The starting design is an 85-residue minibinder that lays its second and third helices against its target, a putative host cell surface-exposed lipoprotein from Bacillota containing an Ltp-like helix-turn-helix (HTH) domain.

Target sequence: MIKGQQYAERMYMSERGVYDQLVSEYGENFPEEAAQYAIENIKADYNKNALEKAKTYQSRMSMSRDSIWEQLVSEHGENFTEEQANFALENLPN

Starting binder sequence: GFSKETKEEILRLAKKLRKLAKEGKPEGRKVFYFIANKIARDIIMEYKEAEEVVDLIIKLSMRARANYDEEVAEAFVEVALELIN

A model of the two together, with the target as the first chain:
Amino acid sequence: MIKGQQYAERMYMSERGVYDQLVSEYGENFPEEAAQYAIENIKADYNKNALEKAKTYQSRMSMSRDSIWEQLVSEHGENFTEEQANFALENLPN
Amino acid sequence: GFSKETKEEILRLAKKLRKLAKEGKPEGRKVFYFIANKIARDIIMEYKEAEEVVDLIIKLSMRARANYDEEVAEAFVEVALELIN
Repeated sequence: MIKGQQYAERMYMSERGVYDQLVSEYGENFPEEAAQYAIENIKADYNKNALEKAKTYQSRMSMSRDSIWEQLVSEHGENFTEEQANFALENLPN
Repeated sequence: GFSKETKEEILRLAKKLRKLAKEGKPEGRKVFYFIANKIARDIIMEYKEAEEVVDLIIKLSMRARANYDEEVAEAFVEVALELIN
């Protein structure tokens, strides 16, 4: 439960990204039911998380806005929802 | 300071990351990502001094997901090991 909150709050992960991190045998190796309970109780602004990730991709990795959007929504990337990624791009500094 | 248990866990995980990075197999990218995130979280839990260093370790884990390669992996491991020393 505390680990999920920190993944979301301190590491700016998406909700699905946190779930995957909690259940993975290479991550926290939680039972699925425990991971589901944890994400239901996380207090996080996933729109803000998507924005923070976008800022990092832009400033530290020099990614284009189109590439950032793809990285944010990809299930092999950050796994944010399209709505969250759109919010991030709408608020990303130029 | 880090607890002895956390230092030992991070050292064990860092050795695993180096091995995965050296192998360079596509299936290792997910494993690398999950382990790197766990190291970053363990550091964040106990590292109390500089927020800039916490920010650095988080951003290195993101680069590992975006650009999995041996050079990025080694940089992440070196920073992590330096922090727990």

The binder's second helix runs across the target's helical residues K3, Q6, Y7, R10, M11 and Q21 and meets a loop bearing Y26 and E28. Its third helix reaches the target's K53, T56, Y57, R60 and M61, along with the loop around G77. All structures and binding effects described here are computed, and none has been measured.

What happens when I58D puts an acid on the binder's third helix? The predicted effect is neutral. Isoleucine rests against the target's M11, whereas aspartate leaves it and only grazes the target's K53. That hydrophobic contact seems dispensable, but the replacement brings no advantage, so the starting design remains the current lead.

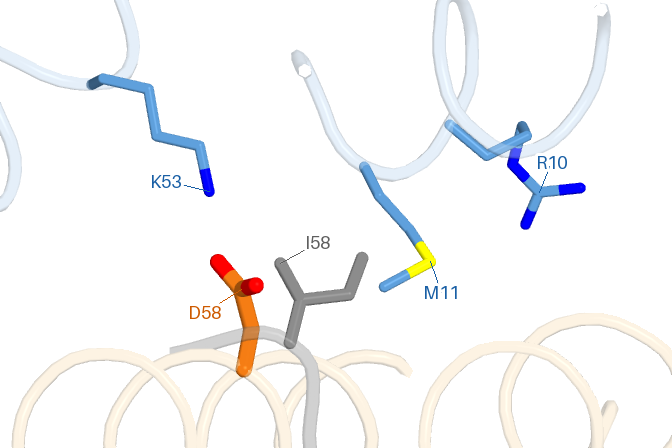
I58D is shown with the old side chain in gray, the new one in orange, and target residues R10, M11 and K53 in blue. The close-ups each come from a single predicted structure, whose polar contacts are dashed; only those that persist from model to model count as bonds in the text.

How does F34W, a larger ring on the second helix, compare? It gives a poorer predicted binder. Phenylalanine nestles among the target's D20, Q21, S24 and Y26, with a backbone hydrogen bond to Q21. The tryptophan variant cannot be placed reliably, so it is only an inference that its double ring is too bulky for the site. F34 stays.

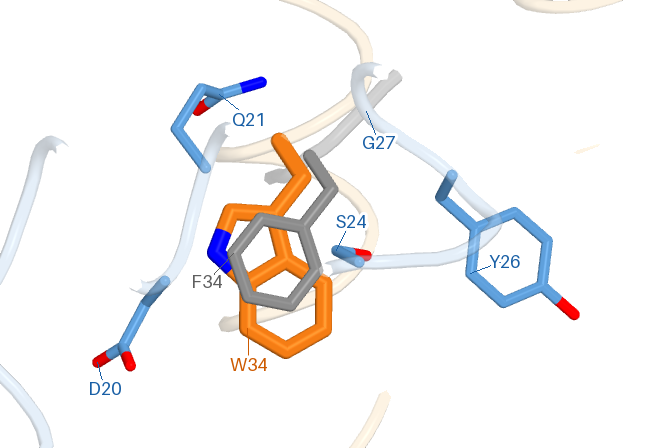
F34W is shown with target residues D20, Q21, S24, Y26 and G27.

What does one extra carbon do in V31I, on the same helix? Predicted binding is essentially unchanged. Valine and isoleucine both lean on the target's Y26, and either branched, nonpolar side chain appears to serve against that ring. The current lead keeps its valine.

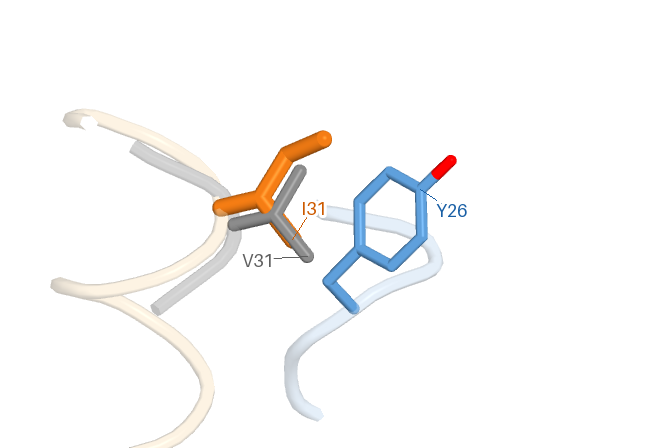
V31I appears beside the target's Y26.

And if K38Y trades a charge on the second helix for an aromatic ring? The predicted effect is strongly negative, and the replacement is dropped. Lysine forms a salt bridge with the target's E28, although it also lies near the positive K3. The tyrosine variant has no dependable modelled position, but losing the charge that pairs with E28 is a plausible cause.

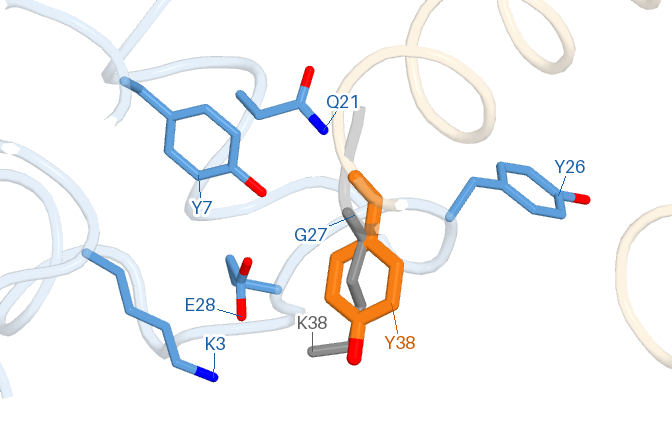
K38Y is drawn among target residues including K3, G27 and E28.

Where does F34Y, which adds a hydroxyl to the ring, leave the design? It becomes a poorer predicted binder, so phenylalanine is retained. Tyrosine keeps the same target neighbors and the backbone hydrogen bond to Q21, so the local contacts do not explain the result. Farther away, the binder's I44 loses the target's M11, its R63 loses M61, and its D42 comes near the similarly charged E28. Accommodating the hydroxyl may shift the wider interface.

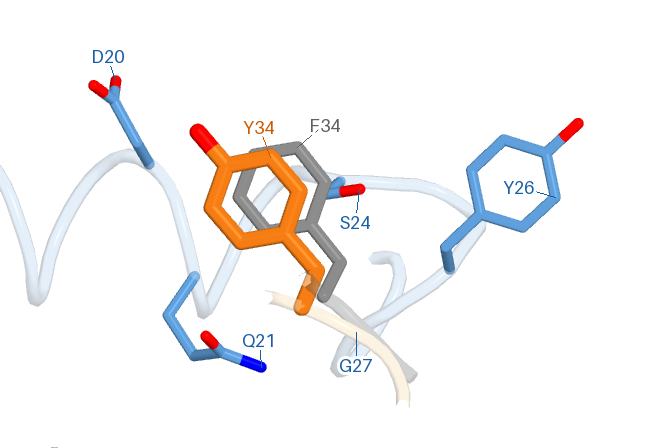
F34Y is seen with the target's D20, Q21, S24, Y26 and G27.

Does it matter if R63K swaps one positive side chain for another on the third helix? The predicted effect is negligible. Arginine lies against the target's M61, while lysine only just reaches it. This contact probably contributes little, and the current lead is unchanged.

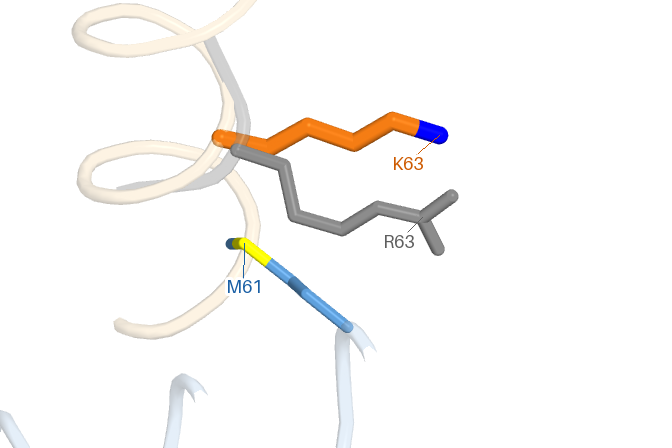
R63K is shown next to the target's M61.

What follows when I44Q makes a position on the second helix polar? This step has a negative predicted effect and is not kept. Isoleucine fits against the target's R10 and M11, but glutamine merely brushes them. The binder's A40 also loses contact with M11, and its R63 with M61. Methionine and the carbon stretch of an arginine offer a greasy surface, which likely suits isoleucine better than an amide.

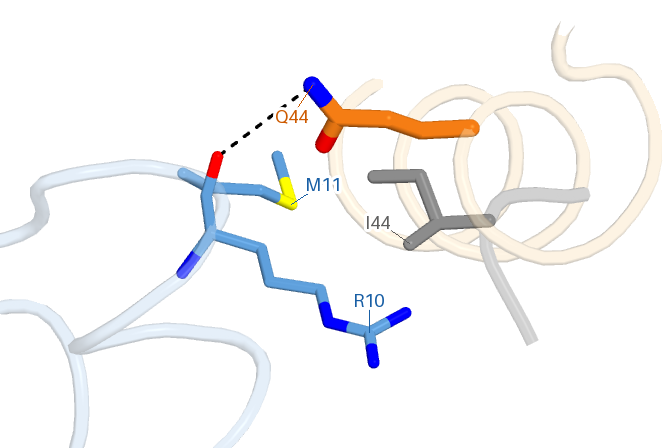
I44Q is pictured with target residues R10 and M11.

How about N37D, which turns an amide on the second helix into an acid of similar shape? The result is a poorer predicted binder, and N37 stays. Asparagine touches the target's M11 and Q21 and hydrogen bonds to Q21. Aspartate cannot donate a side-chain hydrogen bond and would bring a charge beside methionine. Either could matter, though the variant's placement is too uncertain to tell.

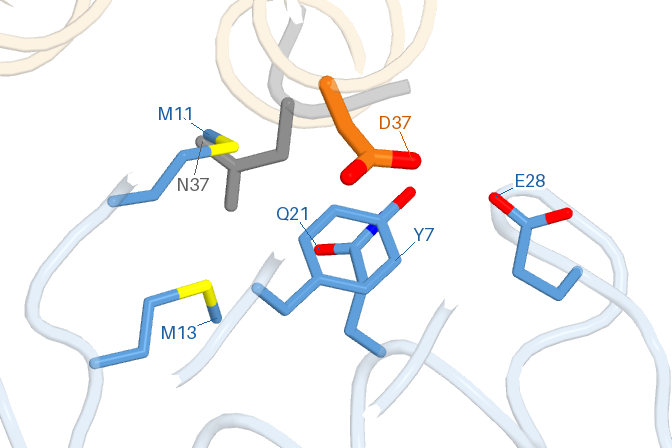
The N37D variant is laid onto the earlier design's pose, with target residues Y7, M11, M13, Q21 and E28.

What comes of V54W, a much bigger side chain on the third helix? Predicted binding stays about level. Valine has no consistent contact with the target, while tryptophan reaches the target's R10. Meanwhile, the binder's A40 parts from the target's M11. The gain and loss may cancel, or both may be minor, and the replacement is not carried forward.

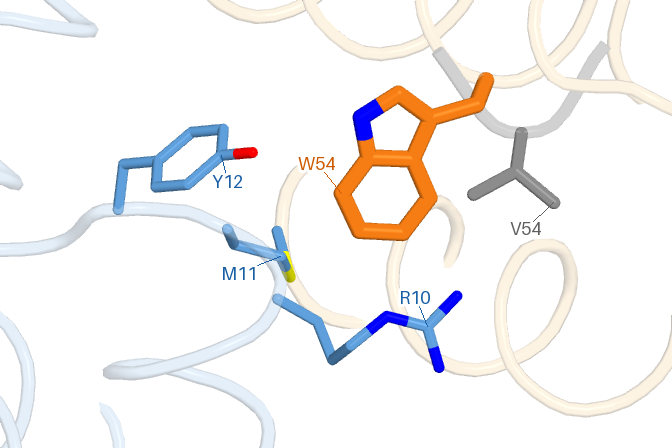
V54W appears with the target's R10, M11 and Y12.

What if K59A trims a lysine on the third helix to a methyl group? The predicted effect is positive. Lysine lies along the target's T56 and R60, placing its positive charge near that of the arginine. Alanine gives up T56 but still touches R60, so relief of charge repulsion is the likely benefit. The K59A design becomes the current lead.

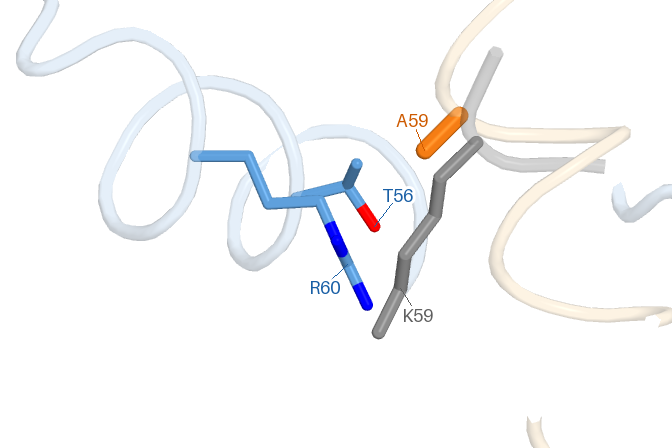
K59A is shown with target residues T56 and R60.

How does this design respond to F34L, which removes the aromatic ring? It is neither a better nor a poorer predicted binder. Leucine loses the target's D20 but preserves contact with Q21, S24 and Y26, as well as the backbone hydrogen bond. Taken with tryptophan and tyrosine, this suggests that the site suits a nonpolar side chain no larger than phenylalanine, aromatic or not. The current lead retains F34.

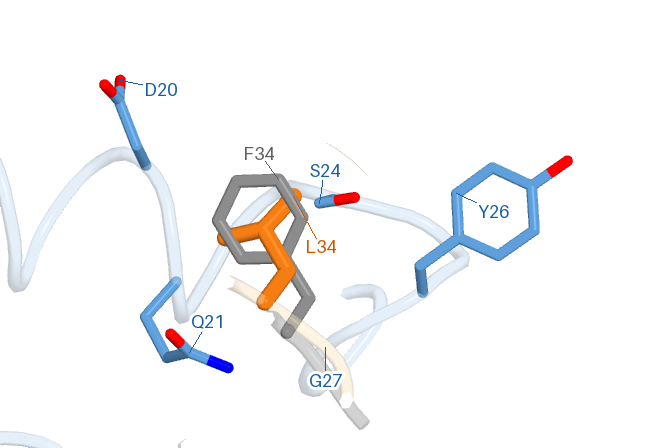
F34L is drawn with the target's D20, Q21, S24, Y26 and G27.

What does a positive charge do when I44K introduces it on the second helix? It makes a far poorer predicted binder and is set aside. Where isoleucine covers both R10 and M11 of the target, lysine keeps only R10, hydrogen bonding to its backbone but bringing like charges together. The binder's N37 also loses M11, while its M45 gains R10. As with glutamine, lost hydrophobic contact is a likely cost, here apparently compounded by repulsion that the new hydrogen bond cannot repay.

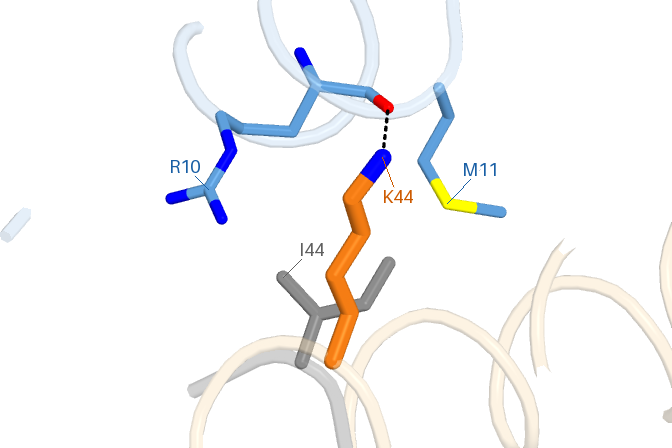
I44K is seen beside target residues R10 and M11.

How does K38Y fare now that K59A is present? Again the predicted effect is strongly negative, and lysine stays. In the current lead, K38 touches the target's G27 and forms its salt bridge with E28. Tyrosine lies against both residues, and the binder's R65 gains a hydrogen bond to the backbone of the target's E75. Neither seems to compensate, which supports the idea that position 38 matters for its charge.

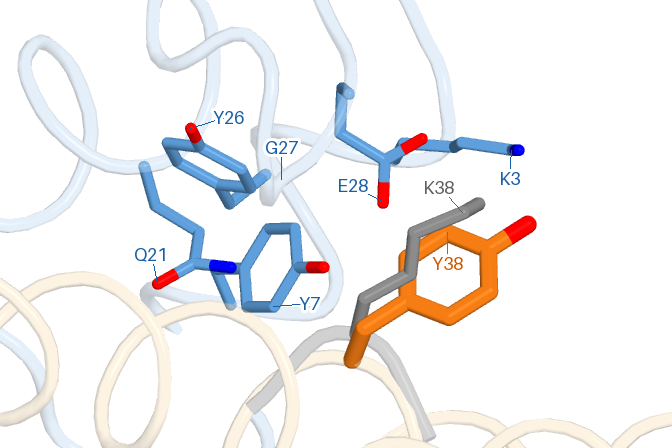
K38Y is shown with the target's K3, Y7, Q21, Y26, G27 and E28.

What is the effect of R41P, within the second helix? The variant is a poorer predicted binder and is not kept. Arginine stretches across the target's K3, Q6 and Y7, with a hydrogen bond to Q6 and a salt bridge to E28. Proline makes no lasting target contact, and the binder sits differently. It probably both leaves this surface uncovered and disturbs the helix, since it lacks the backbone amide hydrogen that helical bonding uses.

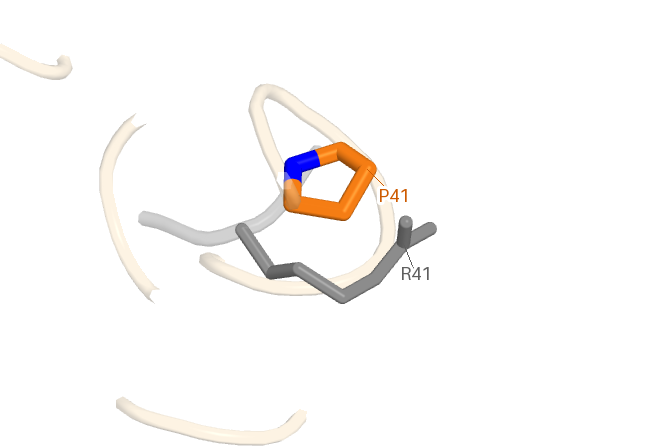
R41P is shown with the old binder laid onto the new pose, where no target residue is close enough to be drawn.

And R41F, at the same position? This step yields a better predicted binder. Phenylalanine keeps contact with the target's K3, Q6 and Y7 and adds M11. It gives up arginine's hydrogen bond and salt bridge, but also removes a positive charge from beside K3, so nonpolar coverage and reduced repulsion appear to be worth more here.

Other contacts shift as well and may contribute. The binder's K16 meets the target's Y26, and its R65 exchanges a hydrogen bond to the H76 backbone for a salt bridge with E78. Its I58 leaves M11, and its D42 approaches the negative E28. The current lead is now K59A+R41F.

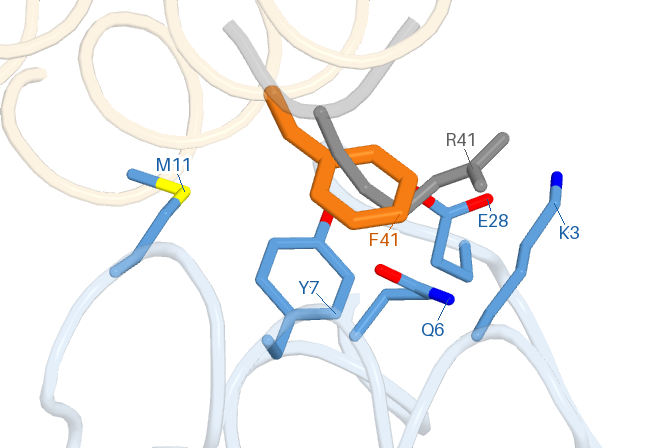
R41F appears among target residues K3, Q6, Y7, M11 and E28.

What happens when Y33S puts a small polar side chain in place of a ring on the second helix? The predicted effect is positive, and the replacement joins the current lead. Tyrosine only skims the target's Q21, E75 and H76, and serine retains just a faint contact with H76. Such marginal contacts do not explain the improvement.

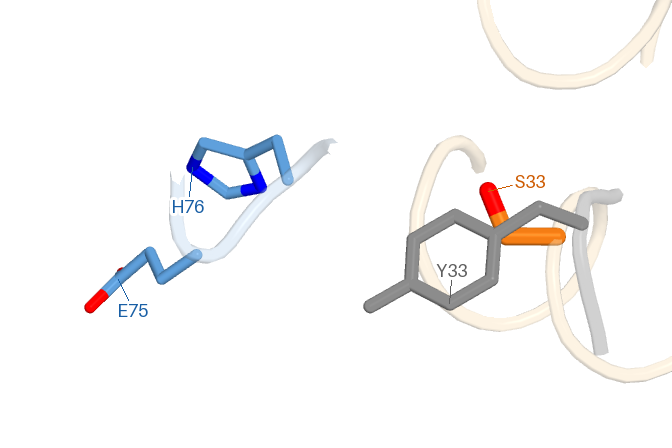
Y33S is pictured with the target's E75 and H76.

The best design of the series is K59A+R41F+Y33S, a far better predicted binder than the start, with a confidently modelled interface.

Final binder sequence: GFSKETKEEILRLAKKLRKLAKEGKPEGRKVFSFIANKIAFDIIMEYKEAEEVVDLIIALSMRARANYDEEVAEAFVEVALELIN

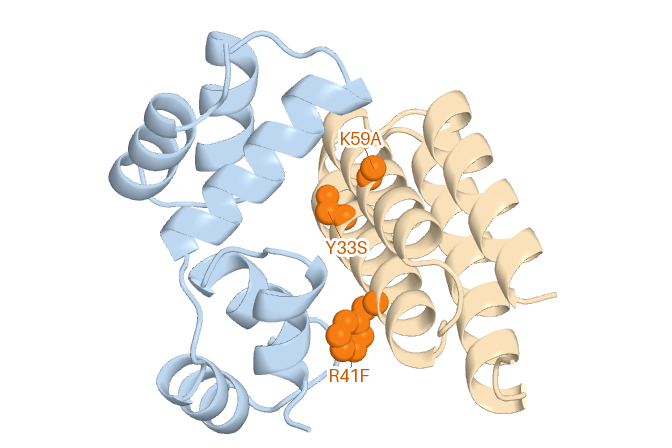
The whole final complex is shown with the target in pale blue, the binder in pale orange, and the side chains that differ from the start as orange spheres.

Against this target, the predictions favor a second helix that offers mostly nonpolar side chains with a few well-placed polar ones. They favor phenylalanine at binder position 41 over the target's Y7 and M11, isoleucine at 44 against R10 and M11, and phenylalanine or leucine at 34 beside Q21 and Y26. Among the polar residues, they favor asparagine at 37 to hydrogen bond with the target's Q21, lysine at 38 to pair with E28, and serine over tyrosine at 33.

On the third helix, they favor a small, uncharged residue at 59, facing the target's R60. The binder's M62 spans the target's K53, T56, Y57 and M61, and its R65 engages G77 and E78, though neither position is varied here. Binder positions 31, 54, 58 and 63 tolerate the replacements tried. The predictions argue against rings larger than phenylalanine at 34, an acid at 37, tyrosine at 38, proline at 41 and polar side chains at 44, and against positive charge at 44 or 59, where the target presents arginines of its own.